# Reading a Nanobody's Grip on a Bacterial Helix-Turn-Helix Domain

The target here is an HTH crp-type domain-containing protein from bacteria; domains of this family typically bind DNA. The binder is a nanobody, a single antibody domain that makes much of its contact through three loops. Every structure and every verdict on binding below comes from a prediction model's view of the interface, not from a laboratory measurement.

Target sequence: MIGNLALLDVYARVARIIRDLAQKQGEPVDGGLLIKERPTQQEIAGLIGTSRETVSRALNDFTRRGLLEMQGKKILVRWGFLQKVEDAA

Starting nanobody: DVQLVESGGGLVQAGGSLRLSCAASGFTFSEANMYWGRQAPGKGREWVSGISSDGSNTAYASSVKGRFTISRDNAKNTLYLQMNNLKPEDTALYYCVKGKKLDKNSLYYYHYSSYWGQGTQVTVSS

Co-folded model of the target and the binder:
Amino acid sequence: MIGNLALLDVYARVARIIRDLAQKQGEPVDGGLLIKERPTQQEIAGLIGTSRETVSRALNDFTRRGLLEMQGKKILVRWGFLQKVEDAA
Amino acid sequence: DVQLVESGGGLVQAGGSLRLSCAASGFTFSEANMYWGRQAPGKGREWVSGISSDGSNTAYASSVKGRFTISRDNAKNTLYLQMNNLKPEDTALYYCVKGKKLDKNSLYYYHYSSYWGQGTQVTVSS
């Protein structure tokens, strides 16, 4: 759903930031790529031009759908997330 | 003891192709997700591609998608990376990577659960 929800353009931008971070620094682990220390939600919000609350809602939505797992600054980016977050181009 | 031995690197002209291999031992290969990573001169390690234990799911970094193909042969305990249309920016030491199993309930463990081979050098000249 991430790539197919036009109203969720902000959610798609959050997803692309997470995918890019996983690609550049993610540690390969069983189940996906582990980001050891994500940017703060405020930093992500600044990068894409939205509120911290909107970033929080997007990340929680991705987690509820089983696409991410989050604990503190760590994010496990699952295979399903990586496959669904295609480039807009 | 987990052992990952990469081979197949070399010097190739831009636009060329190489096929990397990784011989795996010391674990049940058919139960492990496997990855290729790389490290370019002066840069950190980065993920290139991953493949699920049964080969049914693959994923690629944006910079290599459409050019590289990951595959595995579980009967031979071997992981492969077919690299086509190589570019100078693909120059790097390429690593075979085994992801260790994380405790499902504990991302708080800081210990990385991955093994990296020694690497095989790929150099792409213009």

Residues are numbered sequentially along each chain as shown, not by an antibody scheme.

In the starting model, the binder's first loop sits over the target's Pro28–Gly32 loop. There, binder Asn33 and Tyr35 also meet target Trp79, on a helix. The long third loop runs from that same target loop to the strands, where binder Leu107 rests among Glu69, Met70, Gln71, Lys74 and Leu76. Framework residues work the edge: binder Trp47 lies against target Gln23 and Leu33, and binder Lys65 pairs with target Glu86.

Variants are tried one after another, each built on the reference, the best design so far. A variant becomes the new reference only if it is predicted to bind better.

## The first loop, over the target's turn

The first substitution is asparagine 33 to aspartate. The asparagine hydrogen-bonds to target Asp30 and lies against Trp79. Applied to this binder, the change is predicted to yield a tighter binder of the target, and aspartate 33 joins the reference. Asp33 bonds to Asp30 through its backbone, while its side chain reaches the backbone of target Gly31; it also hydrogen-bonds to Trp79. Its negative charge sits close to that of Asp30, a likely cost that the added hydrogen bonds seem to outweigh.

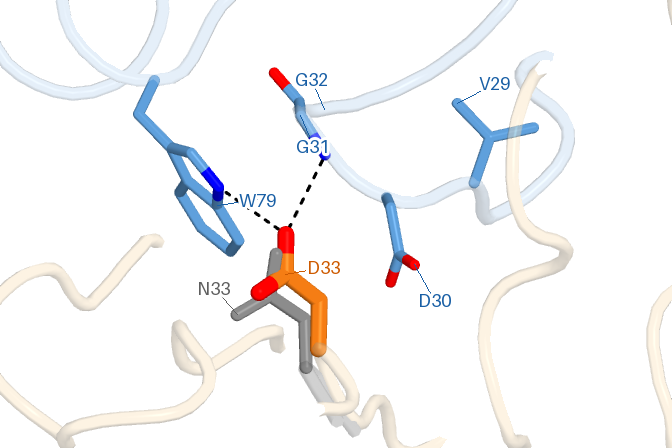
Asparagine 33 to aspartate, with the old side chain in gray, the new one in orange and target residues Val29, Asp30, Gly31, Gly32 and Trp79 in blue. The close-ups each come from a single predicted structure, whose polar contacts are dashed; the text goes by what most predictions agree on, which may be fewer bonds.

## The third loop, from turn to strands

The next variant pairs leucine 102 to isoleucine with leucine 107 to isoleucine. Leu102 rests on target Val29; Leu107 nestles against Leu34, Gln71 and Leu76, with a backbone hydrogen bond to Gln71. Binding of the binder after this pair is predicted to be on par with that of the reference, which stays unchanged. Both isoleucines keep the greasy contacts, though the backbone bond to Gln71 disappears. Similar size and oiliness probably explain the small effect.

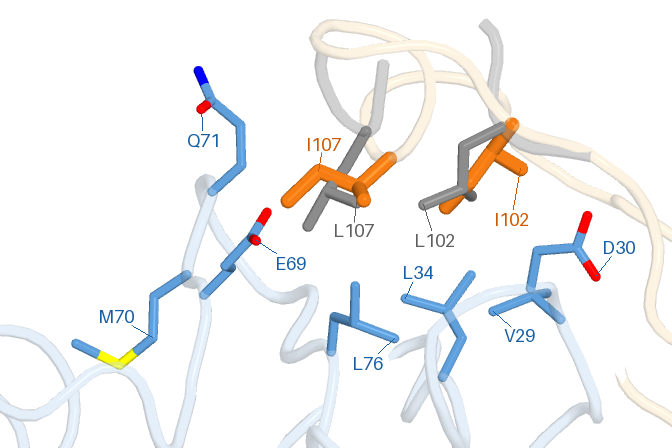
Leucines 102 and 107 to isoleucine, near target Val29, Asp30, Leu34, Glu69, Met70, Gln71 and Leu76.

Now glycine 99 to aspartate. This glycine lies close to target Pro28, Val29 and Asp30 without gripping any of them. My read on the substitution: probably a loss in affinity, and a large one by prediction, so glycine stays. The model finds no placement for Asp99 that it trusts, leaving no new contacts to interpret. A likely reason is that there is little room for a side chain here.

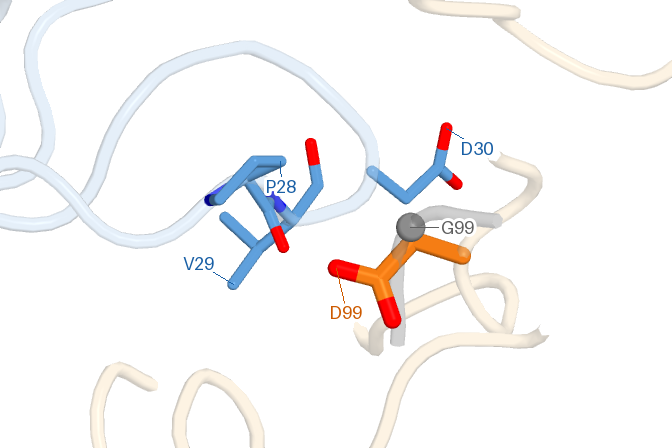
Glycine 99 to aspartate, beside target Pro28, Val29 and Asp30.

Lysine 100 to valine comes together with tyrosine 110 to serine. Lys100 pairs backbone to backbone with target Asp30, while Tyr110 has no lasting contact with the target. The predicted binding outlook is likely positive, and both substitutions enter the reference. Val100 keeps the backbone pairing, extends it to Pro28 and rests on Val29. Serine 110 still touches nothing steadily. An oily side chain plausibly suits Val29 better than a charged one, but the pair leaves the credit undivided.

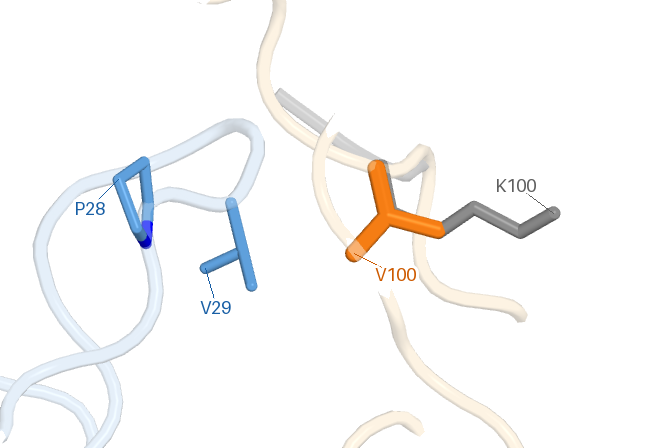
Lysine 100 to valine, near target Pro28 and Val29.

## Back to the first loop

Here tyrosine 35 to arginine is combined with tyrosine 108 to arginine. Tyr35 presses against target Pro28, Leu33 and Trp79, and its side chain hydrogen-bonds to the backbone of Val29 and Gly32. Tyr108, in the third loop, leans on Gln71. What follows for binding, by prediction, is severe impairment, so the reference keeps both tyrosines. Neither arginine settles into a trustworthy position. A long, charged side chain is probably a poor fit beside the oily residues around position 35, although the pair cannot show which arginine does the harm.

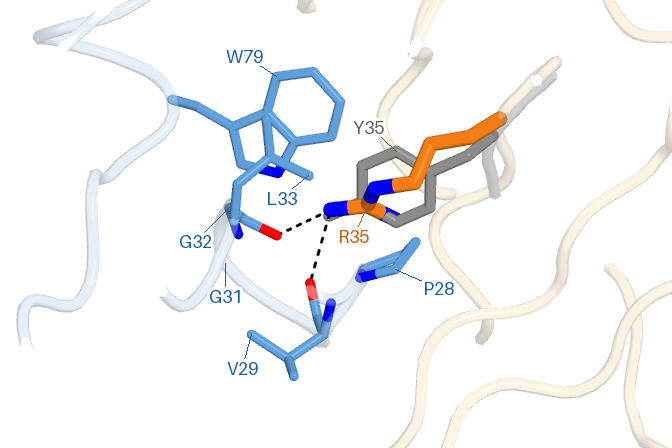
Tyrosine 35 to arginine, near target Pro28, Val29, Gly31, Gly32, Leu33 and Trp79.

Aspartate 33 to glycine then strips the side chain from a position already changed once. Asp33 holds target Asp30, Gly31 and Trp79, as described above. The predicted verdict is strongly reduced binding, and aspartate stays. Gly33 retains only the backbone hydrogen bond to Asp30. Elsewhere, binder Lys65 loses its salt bridge with target Asp87, and the backbone bonds of Tyr60 to Glu86 and Ser62 to Gln23 vanish. The missing side-chain contacts are the likely root of the loss.

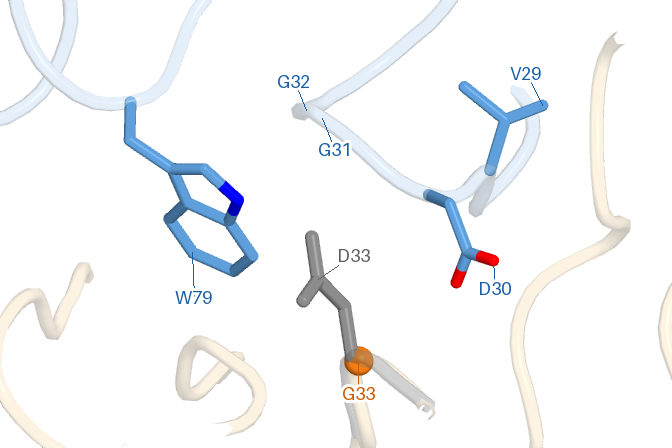
Aspartate 33 to glycine, near target Val29, Asp30, Gly31, Gly32 and Trp79.

## The far end of the third loop

Serine 113 to histidine changes a residue that only brushes target Glu27. Applied to this binder, it is predicted to yield a binder equivalent to the reference, which is kept. His113 comes near Glu27 and Lys36 but grips neither. Binder Leu107 gains contact with Leu34, while Lys65 loses its salt bridge with Glu86. The position probably sits too far out to matter much.

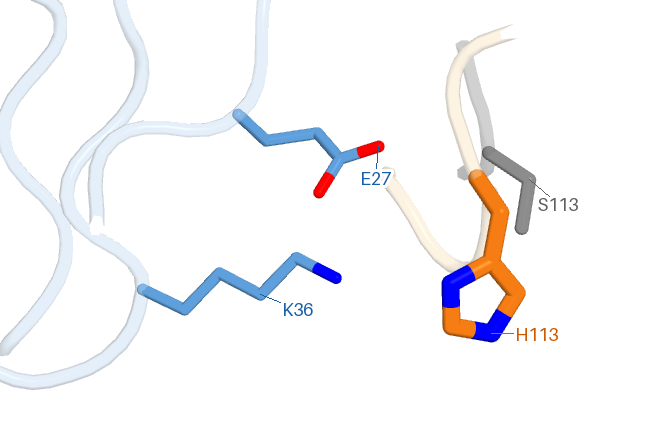
Serine 113 to histidine, near target Glu27 and Lys36.

Its neighbor comes next: serine 114 to leucine. Ser114 hydrogen-bonds to target Glu27, through its backbone and otherwise, and rests on Pro28. Binding after the change is predicted to be worse than that of the reference, so serine stays. Leu114 merely grazes Glu27. Leu102 and Leu107 pick up contacts with Leu76 and Leu34, apparently without making up the difference. Leucine's side chain cannot hydrogen-bond, a likely handicap beside a charged glutamate.

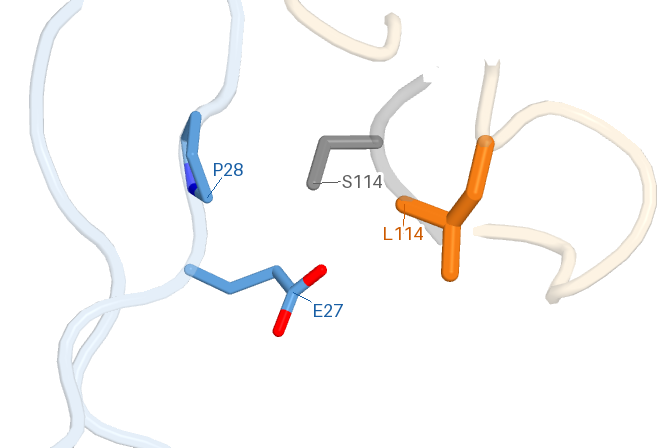
Serine 114 to leucine, near target Glu27 and Pro28.

Tyrosine 112 to glutamate alters a side chain with no lasting hold on the target. My read: probably no real difference in affinity, and the reference stands. Glu112 makes no steady contact either, which fits the flat prediction. The backbone bond from Tyr60 and the salt bridge from Lys65, both to target Glu86, disappear without visible penalty.

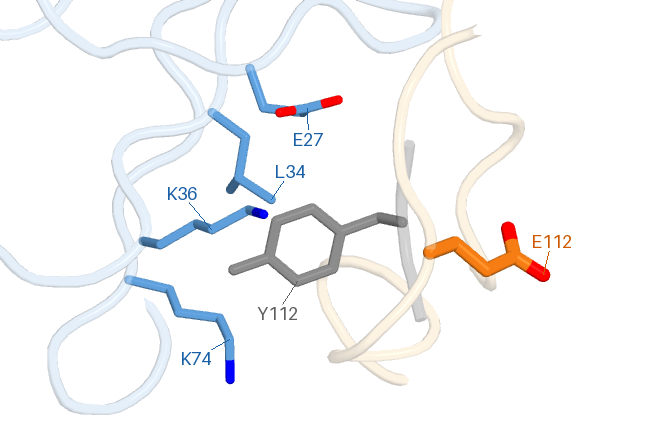
Tyrosine 112 to glutamate, in the region of target Glu27, Leu34, Lys36 and Lys74.

Leucine 102 to lysine arrives with serine 114 to tyrosine. Leu102 rests on target Val29, and Ser114 has its hydrogen bonds to Glu27 and its contact with Pro28. The predicted binding outlook is likely negative, and neither substitution is kept. Lys102 forms a salt bridge with Glu69, while Tyr114 lies against Glu27 without hydrogen-bonding to it. The new charge pairing seems not to repay the lost oily contact and hydrogen bonds, though the two effects cannot be separated.

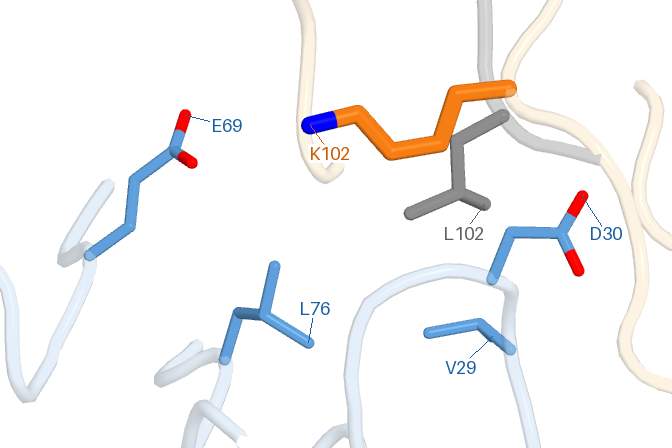
Leucine 102 to lysine, near target Val29, Asp30, Glu69 and Leu76.

Position 113 returns with serine 113 to arginine, again starting from a serine that only skims Glu27. What follows for binding is, by prediction, no net effect, so serine remains. Despite its positive charge, Arg113 forms no salt bridge with Glu27. Binder Tyr108 gains a backbone bond to Lys74, and Leu107 lets go of Met70. As with histidine, the side chain probably hangs too loosely to contribute.

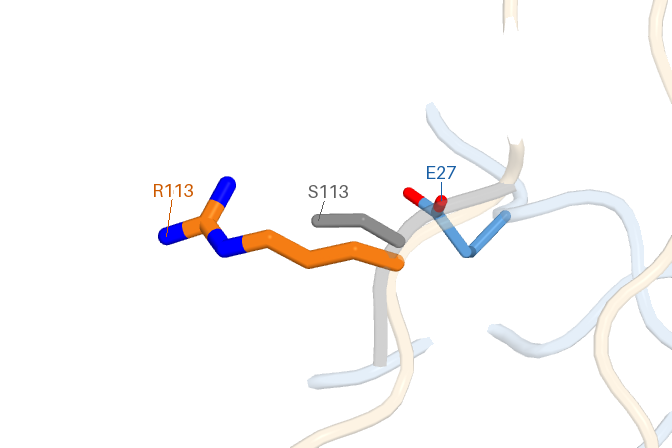
Serine 113 to arginine, near target Glu27.

Tyrosine 108 to histidine is joined by tyrosine 109 to glutamine. Tyr108 leans on target Gln71; Tyr109 just reaches Val29. The predicted verdict is unchanged binding, and the reference keeps both tyrosines. His108 still rests on Gln71 and adds a hydrogen bond, and Gln109 bonds to Lys74 through its backbone. Tyr112 also gains contacts with Lys36 and Lys74, but Tyr60 and Lys65 lose theirs with Glu86. Gains and losses may simply offset each other.

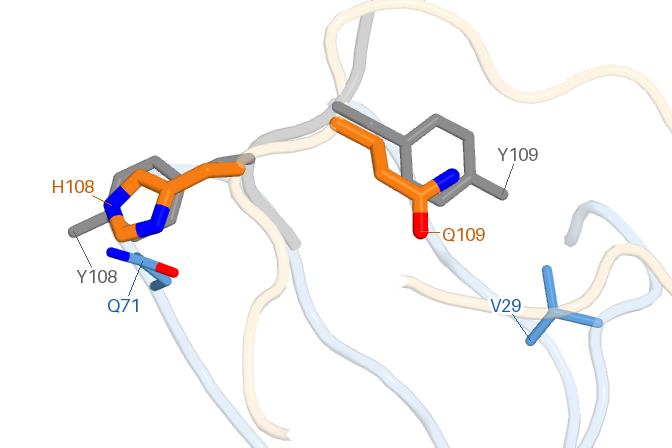
Tyrosine 108 to histidine and tyrosine 109 to glutamine, near target Val29 and Gln71.

The next pair is glycine 99 to lysine and leucine 107 to asparagine. Gly99 still lies close to the target's turn, and Leu107 sits against Glu69, Met70, Gln71 and Leu76. Applied to this binder, the pair is predicted to yield a much looser binder of the target, and it is dropped. Neither new residue has a reliable placement. Limited room at 99 and a polar side chain in an oily patch at 107 are both plausible causes, and the pair cannot rank them.

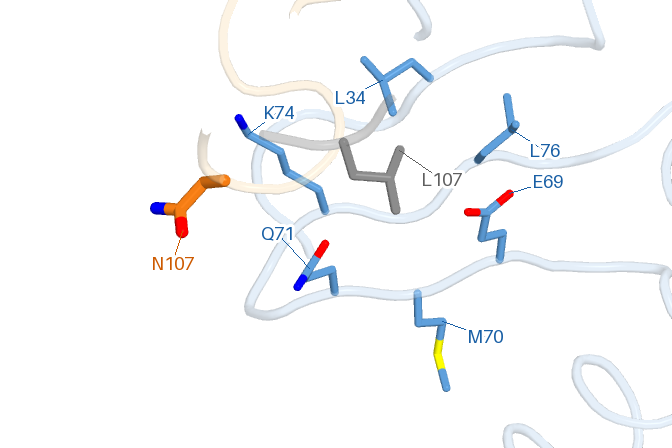
Leucine 107 to asparagine, laid onto the earlier design's pose, near target Leu34, Glu69, Met70, Gln71, Lys74 and Leu76.

## The second loop and its neighbors

Glycine 50 to leucine is tried with serine 114 to leucine. Gly50 sits near target Trp79 without a firm contact; Ser114 plays its familiar role at Glu27 and Pro28. Binding is predicted to be far worse than that of the reference, which remains. Leu50 does gain contact with Leu33, Trp79 and Leu82, and Leu114 keeps Pro28 but not its hydrogen bonds. Binder Tyr35, meanwhile, loses Trp79. Leucine 114 alone looks less damaging, so bulk at 50 probably adds to the harm, perhaps by crowding.

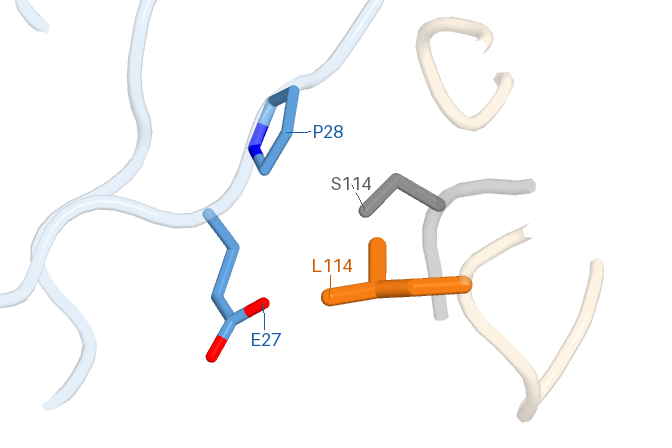
Serine 114 to leucine, near target Glu27 and Pro28.

Glycine 50 to asparagine tests the same position alone, starting from the same loose approach to Trp79. My read: probably a loss in affinity, with the prediction pointing to a large one, so glycine stays. Asn50 has no dependable position in the model. Like leucine, it adds bulk where glycine has none, which is the likeliest problem.

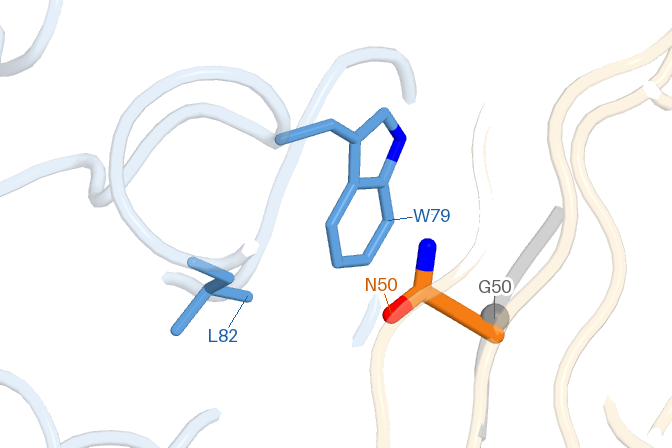
Glycine 50 to asparagine, near target Trp79 and Leu82.

Serine 106 to asparagine moves back to the third loop, where the serine only skims target Glu69. The predicted binding outlook is likely neutral, and the reference holds. Asn106 has no steady contact. Binder Trp47 gains Leu82 while Leu107 gives up Met70. A residue that contributes so little probably has little to lose.

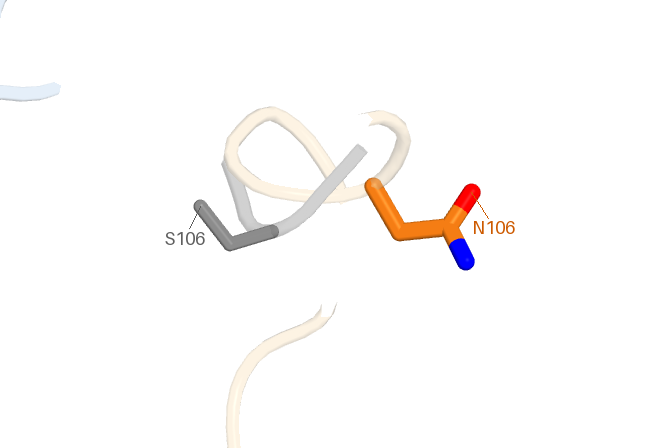
Serine 106 to asparagine, with the old binder laid onto the new pose and no target residue close enough to be drawn.

Alanine 59 to asparagine is paired with glycine 99 to glutamate. Ala59 rests against target Trp79 and Leu82, and Gly99 keeps its close approach to the turn. What follows for binding is, by prediction, severe impairment, and both original residues stay. Neither replacement is placed with confidence. Added size at either tight position could be responsible, but the pair does not say which.

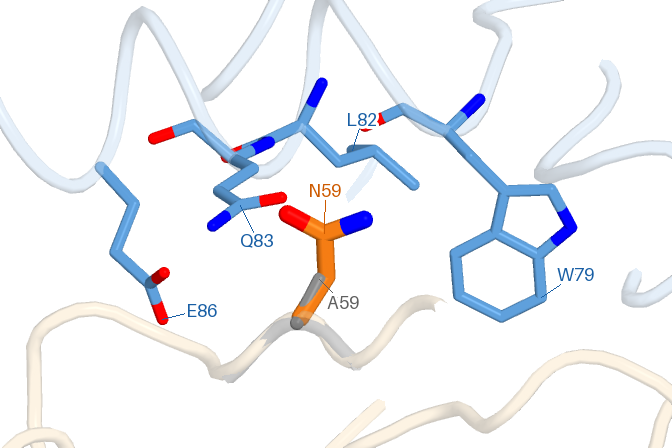
Alanine 59 to asparagine, laid onto the earlier design's pose, near target Trp79, Leu82, Gln83 and Glu86.

## Position 35 once more

Tyrosine 35 to serine trades a large aromatic side chain for a small polar one. The tyrosine still touches target Pro28, Leu33 and Trp79 and hydrogen-bonds to the backbone of Val29 and Gly32. The predicted verdict is improved binding, and serine 35 enters the reference. Ser35 keeps only Pro28, but binder Trp47 now reaches Trp79 and Leu82, and Leu107 gains Leu34. The smaller side chain may free space for Trp47, though contacts from Ser52, Tyr60 and Lys65 are lost.

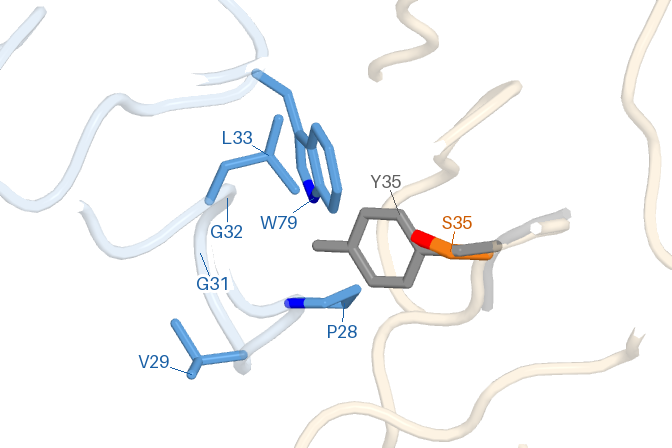
Tyrosine 35 to serine, near target Pro28, Val29, Gly31, Gly32, Leu33 and Trp79.

## The finished interface

The overall best is this last variant, carrying serine 35, aspartate 33, valine 100 and serine 110. It is predicted to bind far better than the starting design.

Final nanobody: DVQLVESGGGLVQAGGSLRLSCAASGFTFSEADMSWGRQAPGKGREWVSGISSDGSNTAYASSVKGRFTISRDNAKNTLYLQMNNLKPEDTALYYCVKGVKLDKNSLYYSHYSSYWGQGTQVTVSS

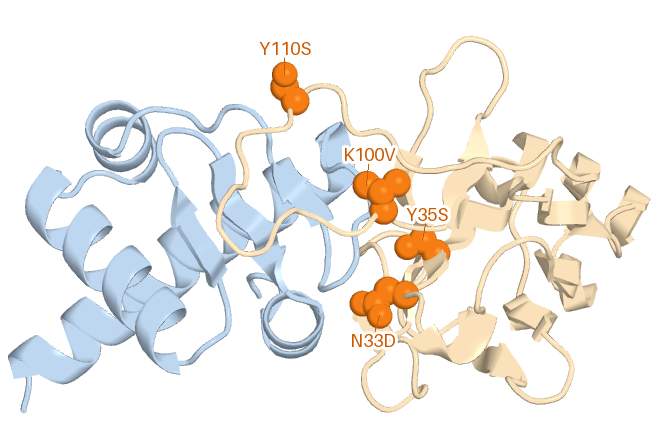
The whole final complex, with the target in pale blue, the binder in pale orange and the side chains that differ from the start as orange spheres.

## What this target wants from a binder

Over the target's turn, the predictions favor aspartate at binder position 33, where its side chain can hydrogen-bond; glycine there is strongly disfavored. At 35 they favor a small serine over tyrosine, with Trp47 covering Trp79 and Leu82. Arginine at 35 appears only in a failing pair.

Along the third loop, oily residues suit 102 and 107. Leucine and isoleucine look interchangeable there, while lysine at 102 and asparagine at 107 occur in losing pairs. Valine at 100 is a reasonable choice beside Val29, but its benefit was never separated from that of serine 110. Serine at 114 deserves protection for its hydrogen bonds to Glu27: leucine alone weakens the predicted binding.

Keep glycine at 50 and 99. Asparagine at 50 and aspartate at 99 are each strongly disfavored alone, and the other replacements fail in pairs. Small alanine at 59 also seems prudent, on thinner evidence.

Positions 106, 112 and 113 tolerate the changes tried, as do 108 and 109 when changed together to histidine and glutamine. They offer freedom, but so far no predicted gain. The broader lesson is that a new contact is not automatically a better interface: leucine 50 and lysine 102 both gain partners in variants predicted to bind worse.